Target, a DUF2488 family protein from Aphanocapsa feldmannii: MGIYHFVAASERFLCEEEPLEELLRERTRNYAEHDKAIDFWLVRQPAFLESGAIGPEVDSVPRPAAALISTDRKFITFMKLRLEFVLRGCFEAPSDTIADALASIGN

Starting binder, a nanobody of 116 residues: EVKLVESGGGLVQPGGSLRLSCAASGSVSSITEMGWYRQTPGKQRDLVADIFSNGIKNYGDSVKGRFTISRDNTKNTVYLQMNSLKPEDTAVYYCYGTVRSFEDYWGQGTQVTVSS

Modelled complex:
């Protein structure tokens, strides 16, 4: 059970139009150098957005959606400021409404 | 068109308590996050506490266990109960709110001073 923070937008915006792949690759490399377990994930078509646990603001995110999810609030705050116009929120998982924080409905 | 008005700051002795309030007005039904940051001269604003529309709360490490955030949805007001205050808590405390998770609004700040 934990609290996950996220930014969400269309899959096209997060996965294709923004150069997040390079940023995330560099963060992954830094984590490996410091023996730190990965605590951030880019998930296409994240199931949690359809769960009802976030609130009605999820309707403003075009589908198909994607989310950058992390247990590190400061990282998500940084990404919110960098990306502009993304939905920011958080949720608890596992829960009755969200069994897996990282599940995708596109699979 | 959200306006945030803070109150409750002041001077208090170490170990004392204060309660800050922040009332939101305007397009309040679209607020998804409210909370408090604090700033000392020459430093960046640091998270003190926030509360999301789904009720989840977050706290900065230095205040966890001493401060409690709460929200009165009928008044669109958040409160910060600050107990066991230390000189290190001295700062300007800013109310903060986000509309639809992308438009950020800030209050004017209220000074909290913890000193003998």
């Amino acid at each position: 059970m934990g609290i996950y923070h996220f930014v969400a937008a269309s899959e096209r915006f997060l996965c294709e139009e923004e150069p997040l792949e390079e940023l995330l690759r560099e963060r992954t490399r830094n984590y490996a150098e410091h023996d730190k377990a990965i605590d951030f994930w880019l998930v296409r078509q994240p199931a949690f957005l359809e769960s009802g646990a976030i609130g009605p603001e999820v309707d403003s995110v075009p589908r198909p959606a994607a989310a950058l999810i992390s247990t590190d609030r400061k990282f998500i705050t940084f990404m919110k400021l960098r990306l502009e116009f993304v939905l920011r929120g958080c949720f608890e998982a596992p829960s009755d409404t969200i069994a897996d924080a990282l599940a995708s409905i596109g699979n | 068109e959200v306006k945030l008005v803070e109150s409750g700051g002041g001077l208090v002795q170490p170990g004392g308590s204060l309660r800050l309030s922040c009332a939101a007005s305007g397009s309040v039904s679209s607020i998804t996050e409210m909370g408090w940051y604090r700033q000392t001269p020459g430093k960046q604003r640091d998270l003190v506490a926030d509360i999301f529309s789904n009720g989840i709360k977050n706290y900065g490490d230095s205040v966890k266990g001493r401060f409690t955030i709460s929200r009165d949805n009928t008044k669109n007001t958040v409160y910060l109960q600050m107990n066991s205050l230390k000189p290190e808590d001295t700062a300007v405390y800013y109310c903060y709110g986000t509309v639809r998770s992308f438009e950020d609004y800030w209050g004017q700040g209220t000074q909290v001073t913890v000193s003998s």

The site combines strands and helices of the target. A stretch from Phe85 to Glu92, mostly strand, offers backbone and packing surface, joined by Ile3 and His5 on another strand. The helices present the charged residues Glu57, Arg73 and Lys80. Residues are numbered sequentially along each chain, not by an antibody scheme.

In the starting binder, Phe52, Asn54 and Ile56 of CDR2 gather around target Cys90. Binder Glu33 and Asp50 form salt bridges with target Arg73, which also meets the framework residues Tyr37 and Leu47, while CDR3 reaches target Lys80, Phe85 and Leu87. All structures and binding outcomes here are computed predictions, not measurements. Each round tests a change against the baseline, the best design so far.

## Round 1: F52W

As a variant of the baseline, F52W is predicted to be a much weaker binder. Binder Phe52 lies against target Gly89 and Cys90, where glycine's lack of a side chain lets a flat ring approach the strand. Tryptophan keeps these contacts and reaches target Arg88, but the binder loses its Asn54 hydrogen bond to target Ala53, its Asn58 packing against target Arg73 and its Asp104 salt bridge to target Lys80. The larger ring may shift the whole binder.

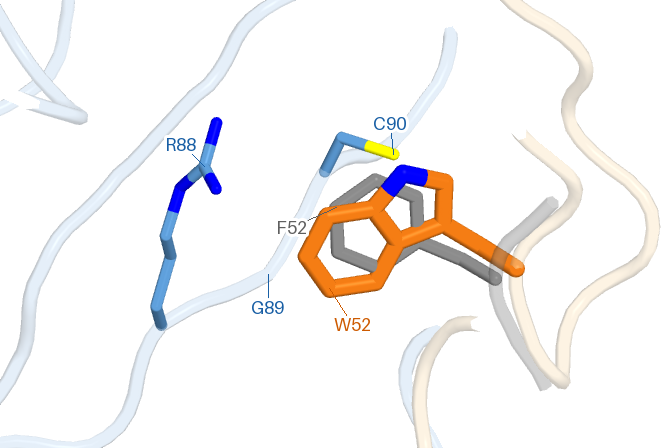
F52W is shown with the old side chain in gray, the new one in orange, and target Arg88, Gly89 and Cys90 in blue. Here and below, any dashes link polar atoms that lie close in one sampled model; some don't hold up in repeat predictions, and the text doesn't count them.

## Round 2: F52I

Adding F52I to the binder is expected to make binding far weaker. With a branched aliphatic side chain replacing the ring over target Gly89 and Cys90, the binder cannot be placed reliably. Loss of the flat packing face is a plausible cause.

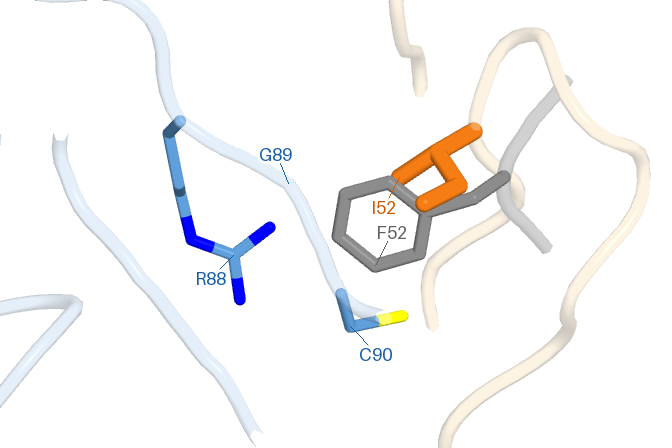
F52I is shown with target Arg88, Gly89 and Cys90.

## Round 3: F52Y

Compared with the baseline, F52Y is computed to bind far more weakly. Tyrosine retains the ring that covers target Gly89 and Cys90, yet no dependable complex emerges. Its hydroxyl may lack room or a hydrogen-bond partner, so aromatic character alone seems insufficient.

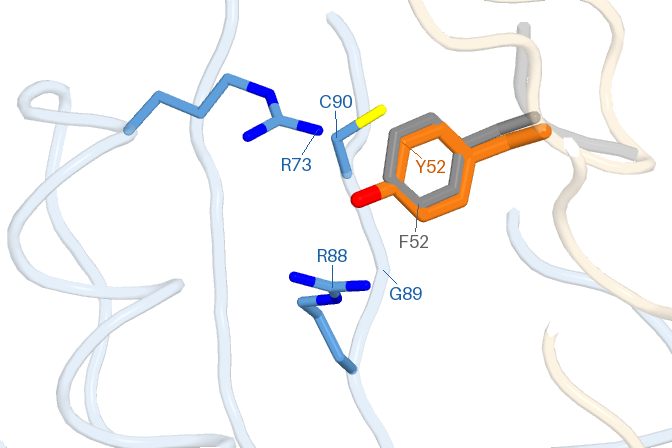
F52Y is shown with target Arg73, Arg88, Gly89 and Cys90.

## Round 4: E33A

E33A is a probable impairment in predicted binding. Glu33, in the binder's CDR1, pairs with target Arg73, whereas alanine makes no lasting contact. Binder Asp50 also switches its salt bridge from target Arg73 to Arg88, and binder Ile56 leaves target Ile3. New contacts from binder Tyr37 and Tyr59 do not compensate, which suggests that the acidic residues hold Arg73 together.

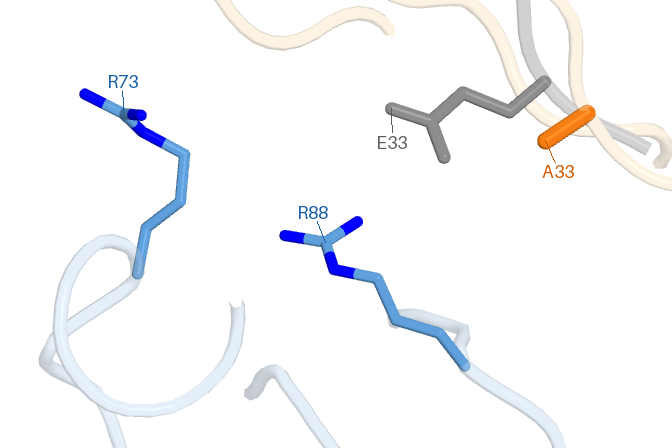
E33A is shown with target Arg73 and Arg88.

## Round 5: F52L

Against the target, the F52L variant is predicted to perform far worse than the baseline. Leucine is hydrophobic but not planar, and no convincing arrangement replaces the ring's fit on target Gly89 and Cys90. Shape appears to matter here as well as hydrophobicity.

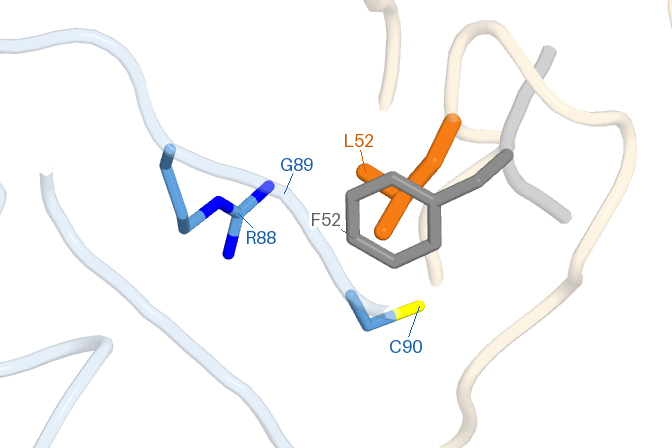
F52L is shown with target Arg88, Gly89 and Cys90.

## Round 6: I56V

In modelled binding, the I56V variant is improved. Binder Ile56 rests against target Ile3, Cys90 and Phe91. Valine, one carbon smaller, keeps Ile3 and Cys90 and touches Glu92 in place of Phe91, while binder Asn58 stops packing against target Arg73. The compact branched side chain may settle more easily on the strands, although the contacts show no clear cause. I56V enters the baseline.

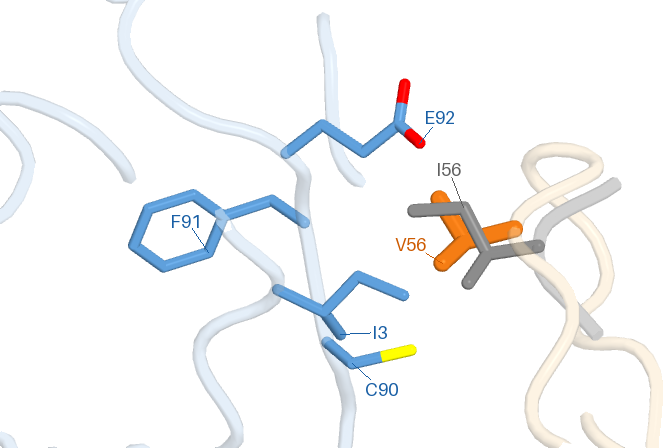
I56V is shown with target Ile3, Cys90, Phe91 and Glu92.

## Round 7: E33Y

The baseline carrying E33Y is predicted to be a much weaker binder. A bulky neutral ring replaces the carboxylate that pairs with target Arg73, and the binder's placement becomes uncertain. As with alanine, the missing charge is a likely cause, perhaps compounded here by crowding.

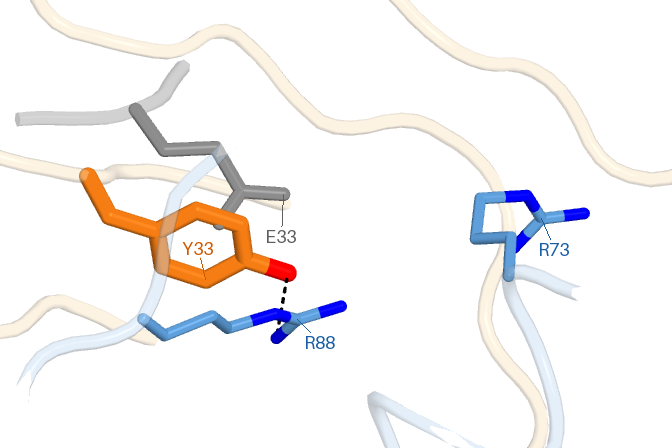
E33Y is shown with target Arg73 and Arg88.

## Round 8: N58D

Introducing N58D is expected to weaken binding greatly. Binder Asn58 hydrogen-bonds to target His5. Aspartate keeps that bond, packs against the histidine and adds a salt bridge to target Arg73, while binder Val56 loses touch with target Ile3. These contacts hardly explain so large a decline. One possibility is that another negative charge near binder Glu33 and Asp50 costs more in repulsion and lost hydration than the bridge repays.

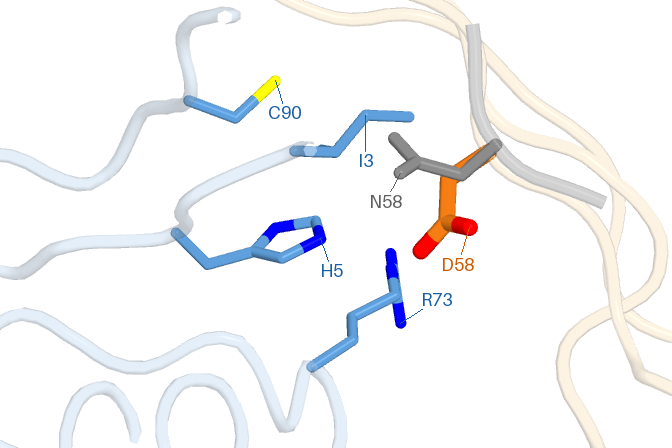
N58D is shown with target Ile3, His5, Arg73 and Cys90.

## Round 9: F102R

F102R and the baseline are computed to be about equivalent. Phe102, in the binder's CDR3, leans on target Phe85, and arginine does the same, probably through its long aliphatic stem. Binder Ser101 gains a hydrogen bond to the backbone of target Arg88 without evident benefit. The baseline keeps Phe102.

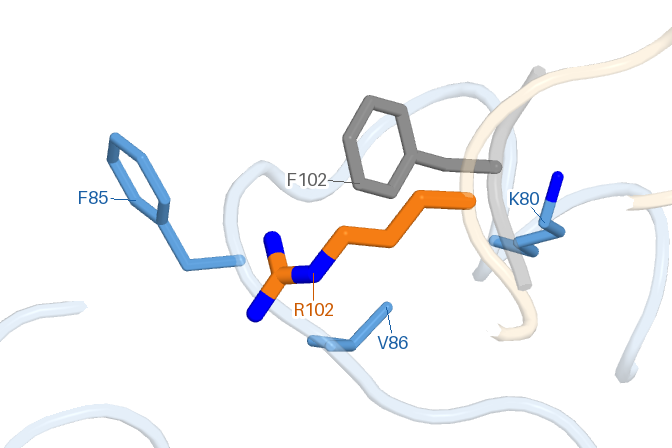
F102R is shown with target Lys80, Phe85 and Val86.

## Round 10: K57R

K57R probably makes no difference to predicted binding. Either side chain at this CDR2 position only grazes target Ile3, and the positive charge is conserved. Hydrogen bonds appear from binder Tyr96 to target Arg73 and from binder Ser101 to the backbone of target Val86, but bring no clear advantage. The change is not retained.

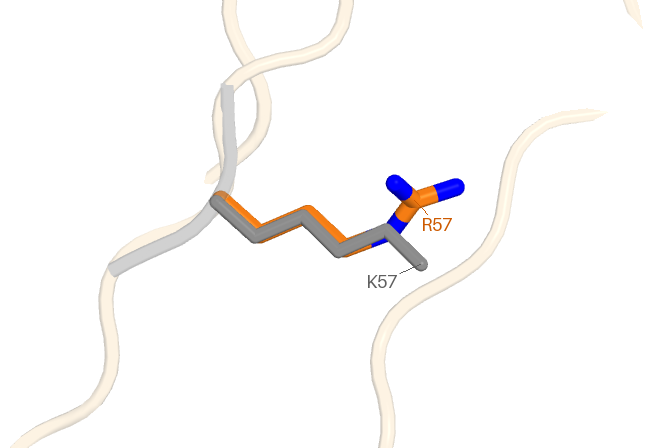
K57R is shown with no target residue near enough to be drawn.

## Round 11: N58E

Against the target, the N58E variant is modelled to fare much worse than the baseline. Glutamate preserves the hydrogen bond to target His5 and adds packing and a salt bridge with target Arg73, so the contacts alone do not account for the result. Acids of both lengths now score poorly as replacements for binder Asn58, which points to their charge as the likely problem.

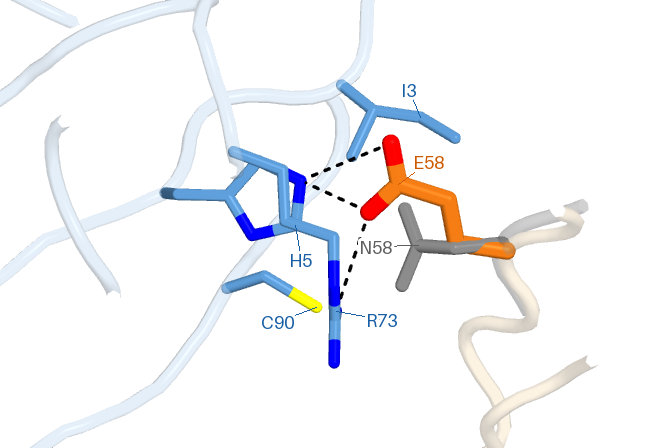
N58E is shown with target Ile3, His5, Arg73 and Cys90.

## Round 12: S101G

In predicted binding, the S101G variant is improved. Binder Ser101 packs against target Leu87, whereas glycine forms a backbone-to-backbone hydrogen bond with target Arg88. Its small size and conformational freedom probably let CDR3 draw up to the strand. The backbone of binder Phe102 also bonds to target Lys80, and binder Tyr96 to target Arg73. In exchange, binder Ser53 gives up its hydrogen bond to target Glu57, and binder Phe52 a contact with target Arg88. S101G joins I56V in the baseline.

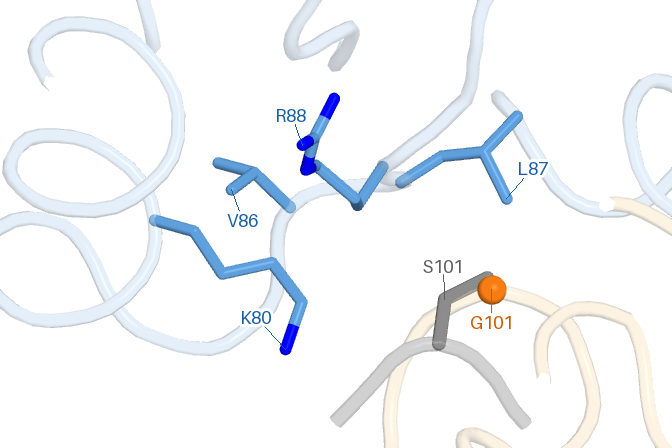
S101G is shown with target Lys80, Val86, Leu87 and Arg88.

## Round 13: D50L

As a variant of the baseline, D50L is predicted to be a far weaker binder. Leucine cannot replace the salt bridge from binder Asp50 to target Arg73, and no trustworthy binding geometry results. This fits the idea that the arginine needs acidic partners at both binder positions 33 and 50.

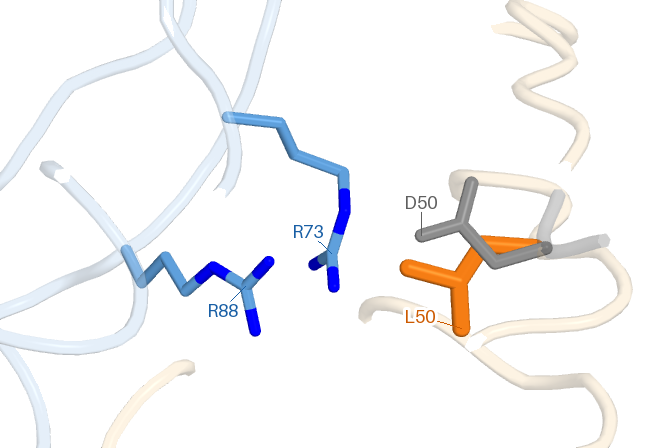
D50L is shown with target Arg73 and Arg88.

## Round 14: V56L

Adding V56L is expected to make binding much weaker. In the current baseline, binder Val56 contacts target Ile3, Cys90 and Phe91. Leucine keeps Cys90 and Phe91 and reaches Glu92, but loses Ile3. Valine and isoleucine both branch at the beta carbon, so branching close to the backbone may be what suits this patch.

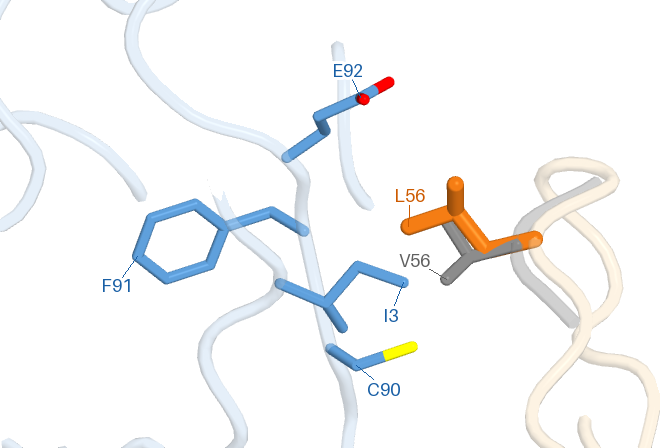
V56L is shown with target Ile3, Cys90, Phe91 and Glu92.

## Round 15: F102R

Set against the baseline that now contains Gly101, F102R is computed to bind more strongly. Here binder Phe102 packs against target Phe85, Val86 and Leu87, and its backbone bonds to target Lys80. Arginine keeps all but the Phe85 packing, and adds hydrogen bonds to the side chain of target Ser60 and the backbones of target Ser60 and Phe85. Binder Val56 also gains contact with target Glu92.

The same change is neutral in round 9, and the two baselines differ only by S101G. Glycine therefore seems to position the loop so that the guanidinium group can reach its partners. F102R is carried forward.

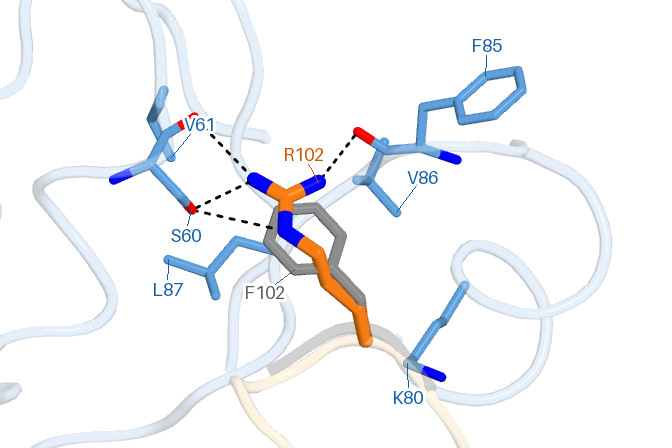
F102R is shown with target Ser60, Val61, Lys80, Phe85, Val86 and Leu87.

## Round 16: F52V

F52V is a probable large impairment in modelled binding. Valine touches target Cys90 but no longer covers Gly89. Binder Asn58 loses its contacts with target His5 and Arg73, and binder Val56 leaves target Glu92, suggesting that the ring helps seat the rest of CDR2. A new salt bridge from binder Glu33 to target Arg88 does not make up the difference.

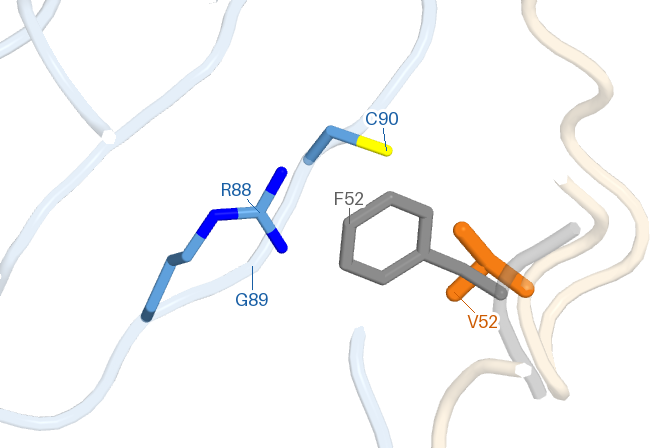
F52V is shown with target Arg88, Gly89 and Cys90.

## Round 17: F52Q

Against the target, the F52Q variant is predicted to perform far below the baseline. Glutamine likewise keeps target Cys90 and loses Gly89. Binder Glu33 again pairs with target Arg88, while the bridge from binder Asp104 to target Lys80 disappears. A flexible polar side chain seems a poor substitute for the ring, and Phe52 stays.

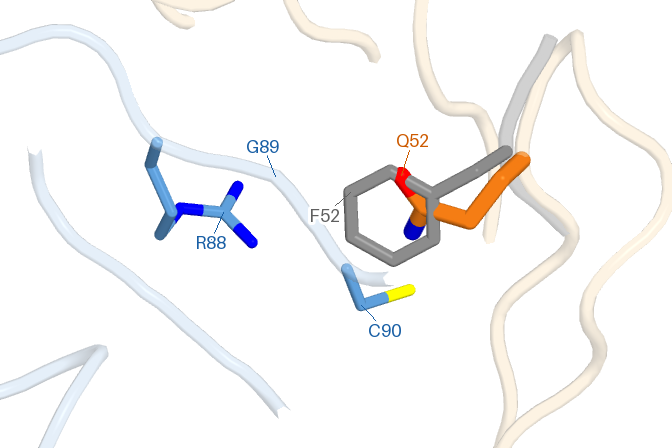
F52Q is shown with target Arg88, Gly89 and Cys90.

## The resulting design

The best design combines I56V, S101G and F102R, and is predicted to bind far better than the starting nanobody, with a confidently modelled interface.

Its sequence is: EVKLVESGGGLVQPGGSLRLSCAASGSVSSITEMGWYRQTPGKQRDLVADIFSNGVKNYGDSVKGRFTISRDNTKNTVYLQMNSLKPEDTAVYYCYGTVRGREDYWGQGTQVTVSS

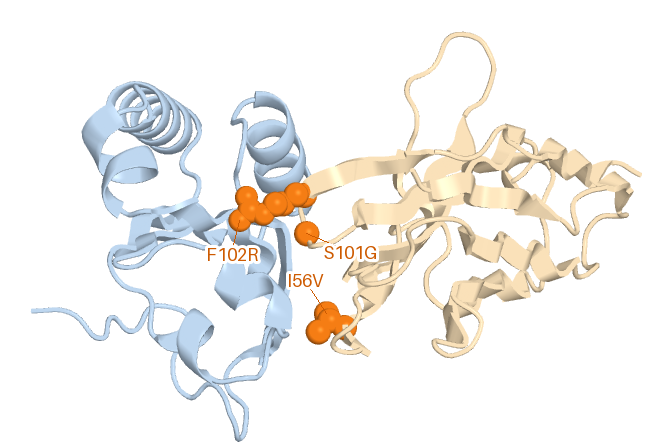
The final complex is shown with the target in pale blue, the binder in pale orange, and the side chains that differ from the start as orange spheres.

On the target's strands, the predictions favor a close fit in shape. Binder position 52 calls for phenylalanine over target Gly89 and Cys90, since every larger, aliphatic or polar replacement tried fares much worse. Position 56 does best with the small, beta-branched valine, and leucine is to be avoided there.

Around target Arg73, they favor acidic binder residues at 33 and 50, with neutral Asn58 bonding to target His5. Removing either acid is disfavored, as is adding another at 58, even though it forms a salt bridge.

In CDR3, they favor glycine at 101 for backbone pairing with target Arg88, together with arginine at 102 to reach target Ser60 and the Phe85 backbone. That arginine is predicted to help only once the glycine is in place.